Q: A histidine sits on a loop of our target, a STAS domain-containing protein from Cellulomonas, with strands and helices completing the site. How does a nanobody meet it?

Target: MTSLSAGDGAGLIRADHAAPHRLVMSGEVDLAVVSTLRRELGVDDDPVRLAQALDGVDEVDMTEVTFADSSALGVIGALVLARQRAGVAPLRVVGAGMPVRSVLEISGMAAFLDLR

Starting nanobody: EVQLVESGGGLVQPGGSLRLSCAASGRTGLIIKRGWFRQAPGQEREFVALINKRGDETDYSDSAKGRFTISRDNAKNTVYLQMNSLKPEDTGVYFCAARELGDEEPGYWGQGTQVTVSS

The predicted pose of the binder on its target:
């Protein structure tokens, strides 16, 4: 399938070069995007291994996210769980729009996040 | 901030071997590929080898295949390039490089280590 420009809703999960502790999500973050993340990190779908591969991430920037499904929330959940088990400060989520914030609240995950 | 520091360069006779090391410091969790590039005087920097985060997928330039081996030690956050059967055309400055998640090009570079293969 031919990939169009980034403006066609294509999703991405990337590092922020200026802020290595930050994971940046943009566009439509779905199973295909999360599967690419797992492949790039060399992990299977085990949330413990995913969180370990993302060690050092304490912030997820969702400002440019237009859609996030259960796969995307699974990434957030893996980080939440790992940080709870480690007894460290809650994961910060920055810039989540109302649809994403609503799902985070309905899922019960917002109680374990620092939403900004 | 991520910093990459190379070591292990030197002078070696043709047919000899060298092992380069690249130690990384800082927050490296989102570095997904690390590797080596080299630059001879008057030439553009060229790809030599890359290794993924897990260490089980490697990529080599045609000139490196069969002679060089890239590996990593995650406990030391260090990537190695074992260079065997060295030739004078391998002479140059070898740079460690790191590519971040979501990028197609390396975003971090070391200062380089000189390798000289004397004929």
């Amino acid at each position: 399938m031919t990939s169009l420009s980034a403006g066609d809703g294509a999703g991405l999960i990337r590092a922020d070069h200026a802020a290595p502790h930050r994971l940046v999500m943009s566009g439509e973050v779905d199973l295909a995007v999360v599967s690419t993340l797992r492949r790039e990190l060399g992990v299977d779908d085990d949330p413990v291994r995913l969180a370990q591969a993302l060690d050092g991430v304490d912030e997820v920037d969702m400002t440019e996210v237009t859609f996030a499904d259960s796969s995307a929330l699974g990434v957030i959940g893996a980080l939440v769980l790992a940080r709870q088990r480690a007894g460290v400060a809650p994961l910060r989520v920055v810039g989540a729009g109302m649809p994403v914030r609503s799902v985070l609240e309905i899922s019960g995950m917002a109680a374990f996040l620092d939403l900004r | 901030e991520v910093q990459l520091v190379e070591s292990g360069g030197g002078l070696v006779q043709p047919g000899g071997s060298l092992r380069l090391s690249c130690a990384a410091s800082g927050r490296t969790g989102l570095i997904i590929k690390r590797g080596w590039f080299r630059q001879a005087p008057g030439q553009e920097r060229e790809f030599v080898a890359l290794i993924n985060k897990r260490g089980d997928e490697t990529d080599y330039s045609d000139s490196a295949k069969g002679r060089f081996t890239i590996s990593r030690d995650n406990a030391k956050n260090t990537v190695y390039l074992q260079m065997n059967s060295l030739k004078p055309e391998d002479t140059g400055v070898y740079f460690c490089a790191a590519r971040e998640l979501g990028d197609e090009e390396p975003g971090y570079w070391g200062q380089g280590t000189q390798v000289t293969v004397s004929s």

A: Numbering sequentially along each chain, that is the target's His17, which lies against the nanobody's CDR3. CDR1 reaches the target's Pro20 and Leu23, and CDR2 its Gly42. Structures and outcomes here are all computed, with no assay behind any verdict. Each trial is compared with the template, the best design so far.

Q: The first trial changes Gly29 to Asn in CDR1, with Arg99 to Thr and Glu100 to Ile in CDR3. What happens?

A: The modelled interface improves, making this the template. Asn29 hydrogen-bonds to the backbone of the target's Ala53 and Asp55, which glycine only grazed. Thr99 gives up a salt bridge to the target's Glu40, and Ile100 keeps contact with Ala15 but loses His17. No single substitution can take the credit.

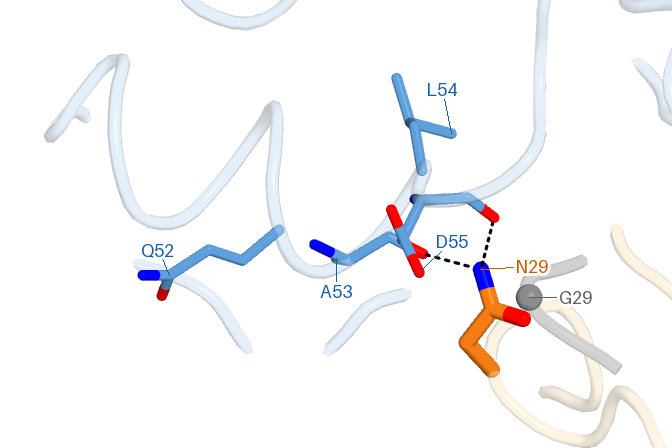
Gly29 to Asn beside the target's Ala53 and Asp55, with the old side chain gray, the new one orange and target residues blue. In every panel, a dashed line is a polar contact in that particular model; some don't hold up in repeat predictions, and the text doesn't count them.

Q: What about Leu101 to Ile, in CDR3?

A: It is predicted to bind worse. Both residues form a backbone hydrogen bond with the target's Ala15 and touch Arg14 and Leu37, but isoleucine trades Glu40 for Leu41. Branching nearer the backbone may fit less well between strand and helix.

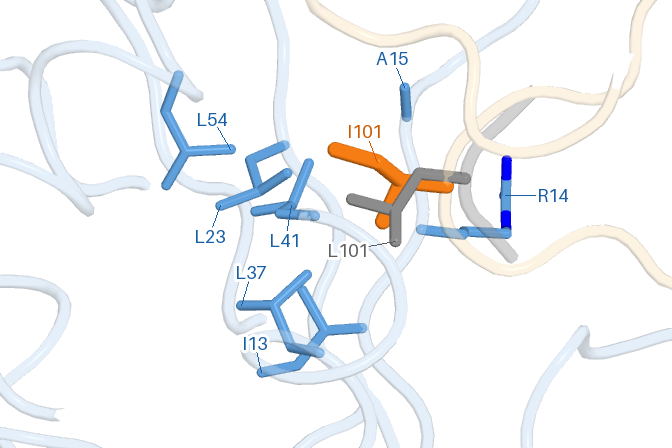
Leu101 to Ile among the target's Arg14, Leu37 and Leu41.

Q: And Leu101 to Met?

A: Predicted binding is weaker. Methionine keeps the backbone bond and reaches further, adding the target's Ile13, Leu41 and Leu54, yet it too loses Glu40. Leucine's shape seems to matter more than reach.

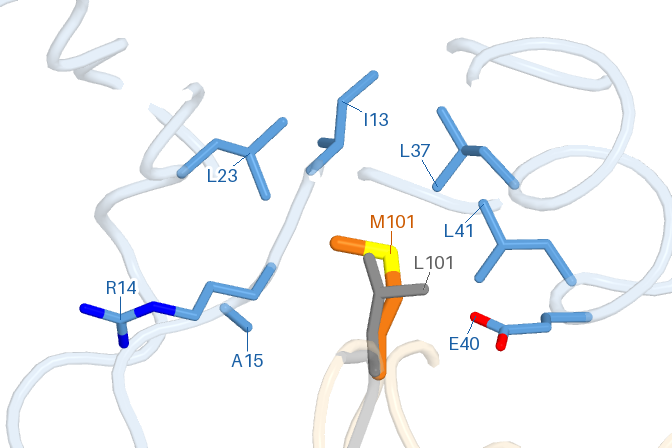
Leu101 to Met near the target's Ile13, Leu37 and Leu41.

Q: How does Leu101 to Arg fare?

A: The modelled interface deteriorates sharply, and no reliable bound arrangement emerges. A long, charged side chain is probably hard to accommodate where leucine rests against the target's Leu37. Leu101 stays.

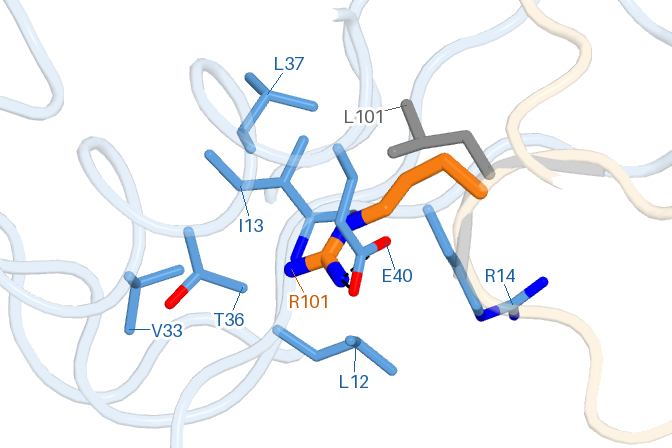
Leu101 to Arg near the target's Arg14, Leu37 and Glu40.

Q: What does Arg27 to Tyr do in CDR1?

A: It is predicted to bind better and becomes the template. Arginine lay against the target's Pro20 and Gly56, hydrogen-bonding to the backbone of Pro20 and Asp55. Tyrosine covers Pro20, His21, Asp55 and Gly56, with bonds to the backbone of Asp55 and Val57. A flat ring plausibly suits these loops. Nearby, the binder's Leu30 shifts from the target's Leu54 onto Leu23 and Val57.

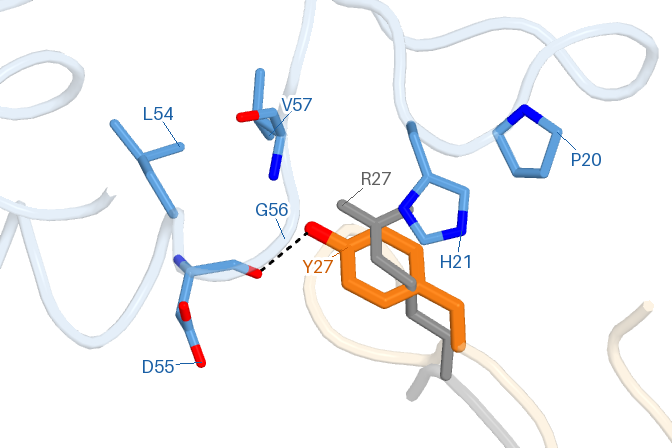
Arg27 to Tyr against the target's Pro20, His21, Asp55 and Gly56.

Q: Suppose we combine Leu30 to Glu, Lys53 to Pro and Gly102 to Gln, one in each CDR?

A: Predicted binding is far weaker, with no dependable pose. In the template, Leu30 nestles among the target's Ala15, Leu23 and Val57, Lys53 touches Leu41, and Gly102 skims the surface. A charge in Leu30's nonpolar patch is a likely problem, but the other substitutions could contribute.

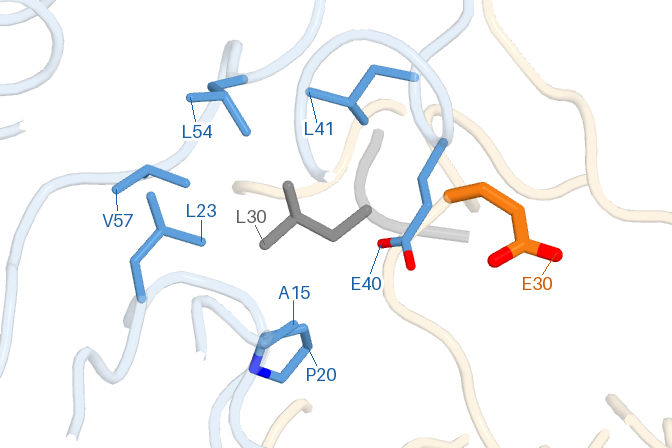
Leu30 to Glu among the target's Ala15, Leu23 and Val57.

Q: What of Gly102 to Lys, Gly107 to Pro and Tyr108 to Arg, all in CDR3?

A: This design is predicted to bind much worse. Lys102 gains contact with the target's Arg14, bringing like charges close. Pro107 makes no lasting contact, and Arg108 only brushes His17, where tyrosine packed. The binder's Leu30 also loses Leu23 and Val57. The blame cannot be assigned to one substitution.

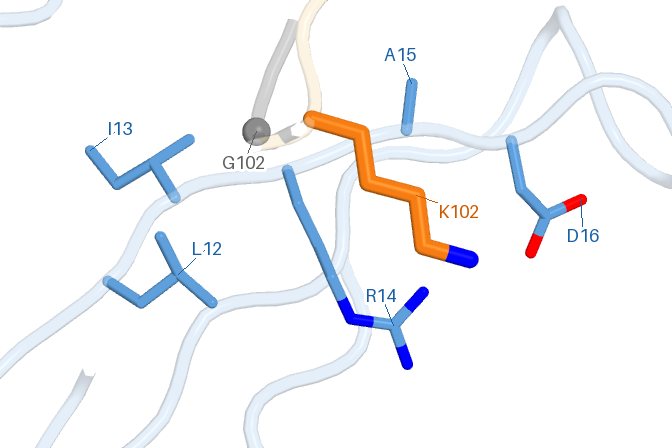
Gly102 to Lys beside the target's Ile13 and Arg14.

Q: Does Ile100 to Tyr matter?

A: Predicted binding is about the same, so isoleucine stays. In the current template it touches the target's Ala15 and His17, and tyrosine adds Asp16. The binder's Gly102 gains a hydrogen bond to Glu40 while its Asp103 loses one to His17, perhaps an even trade.

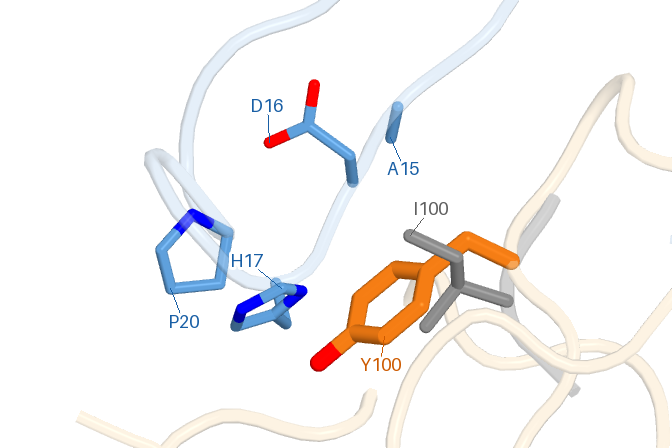
Ile100 to Tyr beside the target's Ala15, Asp16 and His17.

Q: And Gly102 to Trp?

A: The modelled interface deteriorates. Where glycine hardly touched, tryptophan spreads over the target's Leu4, Leu12, Arg14, Thr36 and Glu40. However, the binder's Leu30 loses Ala15, Leu101 loses Glu40 and Asp103 loses its bond to His17. The bulky ring may displace its neighbours.

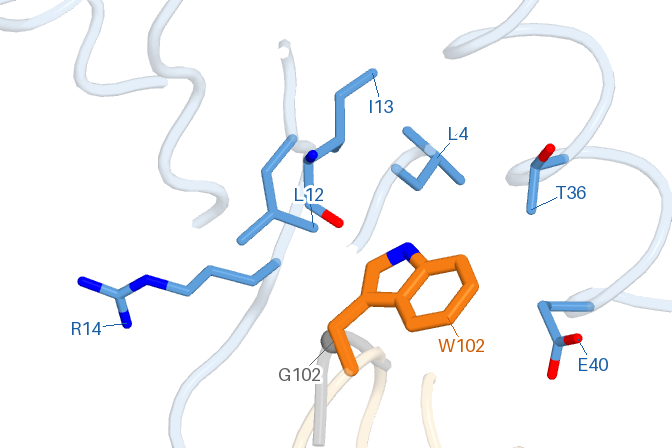
Gly102 to Trp among the target's Leu4, Leu12, Arg14, Thr36 and Glu40.

Q: What comes of Gly107 to Asn?

A: The modelled interface holds level, and the template stands. Asparagine rests on the target's His17, which glycine only grazed, but the binder's Asp103 loses its hydrogen bond there.

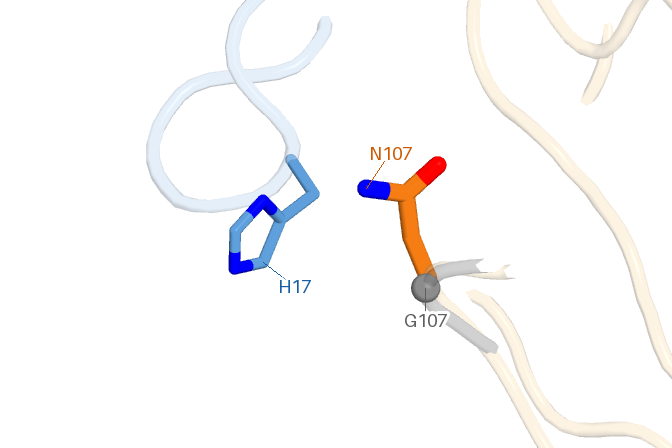
Gly107 to Asn next to the target's His17.

Q: How about Leu30 to Ile?

A: It is predicted to bind worse. Isoleucine keeps the target's Ala15 but loses Leu23 and Val57. The binder's Tyr27 and Asn29 each lose a hydrogen bond to the target's backbone as well, suggesting that leucine's fit helps seat CDR1.

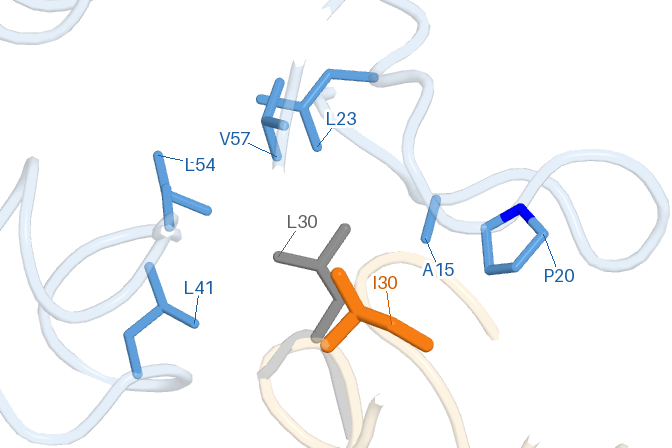
Leu30 to Ile near the target's Ala15, Leu23 and Val57.

Q: What follows from Arg54 to Gly, in CDR2?

A: Predicted binding is essentially unchanged. Arginine leaned on the target's Gly42 and glycine makes no persistent contact, so that touch appears to contribute little. The template keeps Arg54.

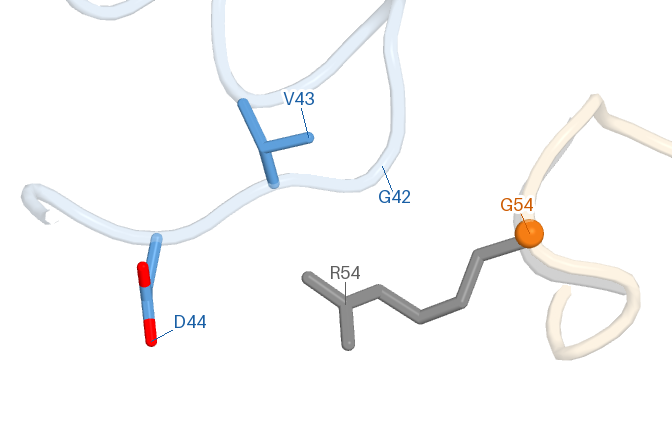
Arg54 to Gly near the target's Gly42, Val43 and Asp44.

Q: And Ile100 to Val?

A: It is predicted to bind about as well, and is not carried forward. The smaller valine still reaches the target's Ala15 and His17. The binder's Tyr108 gains a hydrogen bond to the backbone of His17 as Asp103 loses its bond to that residue.

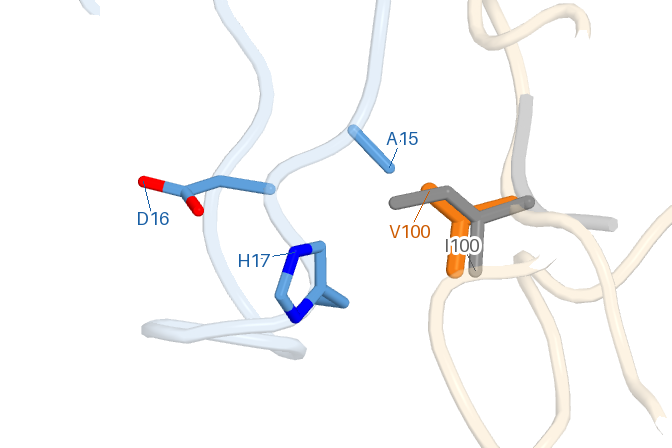
Ile100 to Val beside the target's Ala15 and His17.

Q: What does Tyr27 to Gln do?

A: Predicted binding weakens. Glutamine only skims the target's Pro20, Asp55 and Gly56, without tyrosine's packing or hydrogen bonds, and the binder's Leu30 slips from Leu23 and Val57 to Leu54. A flexible polar side chain seems a poor replacement for the ring.

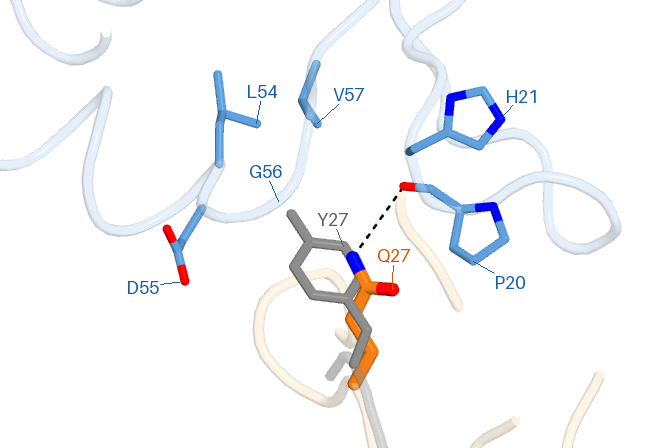
Tyr27 to Gln near the target's Pro20, Asp55 and Gly56.

Q: How does Gly107 to Tyr turn out?

A: The modelled interface improves, giving a new template. Tyr107 settles against the target's His17, which glycine scarcely met. The binder's Asp103 now packs there too, while Tyr108 loses that contact. Asparagine also reached His17 without benefit, so the broad aromatic face may be what helps.

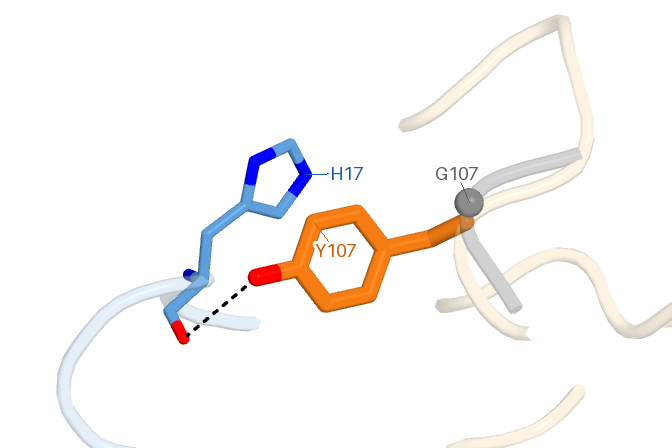
Gly107 to Tyr against the target's His17.

Q: And Tyr27 to Phe?

A: Predicted binding stays about level, so tyrosine remains. Phenylalanine keeps the target's Pro20, His21 and Gly56 but forms neither hydrogen bond to Asp55 or Val57. Together with the glutamine result, this suggests that the ring matters more than the hydroxyl.

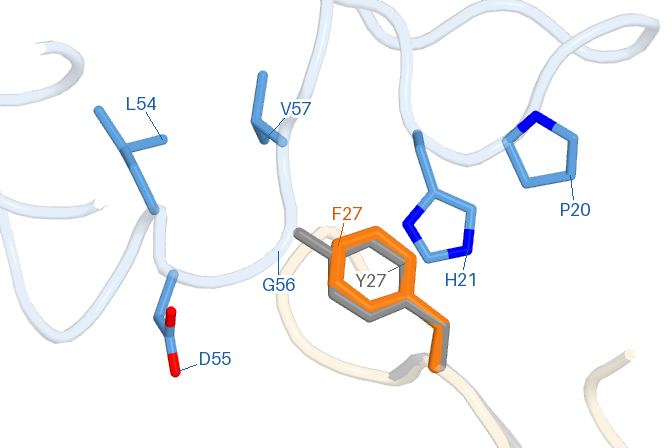
Tyr27 to Phe against the target's Pro20, His21 and Gly56.

Q: Which design is best overall?

A: The one carrying Tyr27, Asn29, Thr99, Ile100 and Tyr107. It is predicted to bind far better than the start, with a confidently modelled interface.

Final nanobody: EVQLVESGGGLVQPGGSLRLSCAASGYTNLIIKRGWFRQAPGQEREFVALINKRGDETDYSDSAKGRFTISRDNAKNTVYLQMNSLKPEDTGVYFCAATILGDEEPYYWGQGTQVTVSS

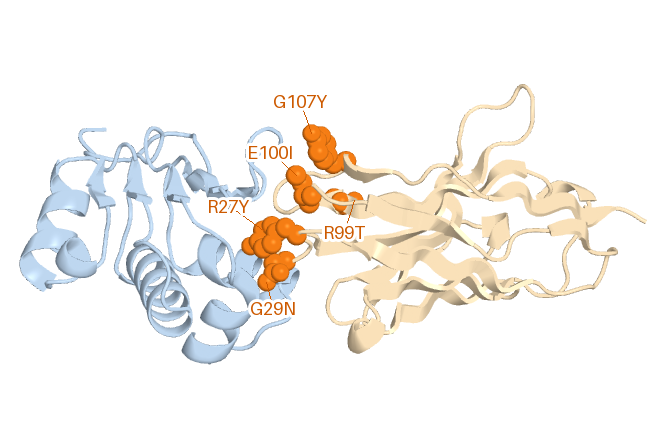
The final complex, with the target pale blue, the binder pale orange and side chains that differ from the start as orange spheres.

Q: So what does this target want from a binder?

A: The predictions favor leucine at binder positions 30 and 101, the first against the target's Ala15, Leu23 and Val57, the second between Arg14 and Leu37, with a backbone bond to Ala15. Even isoleucine falls short at both. They also favor an aromatic ring at 27, over the target's Pro20 and His21, and tyrosine at 107, against His17. Asn29 adds hydrogen bonds to the target's backbone, though its benefit is never isolated.

Position 100 accepts isoleucine, valine or tyrosine, and the binder's Arg54 appears dispensable. The predictions argue against arginine or methionine at 101, glutamine at 27, tryptophan at 102 and, less certainly, a charge at 30. Extra contacts seem not to pay when they disturb the fit of the two leucines.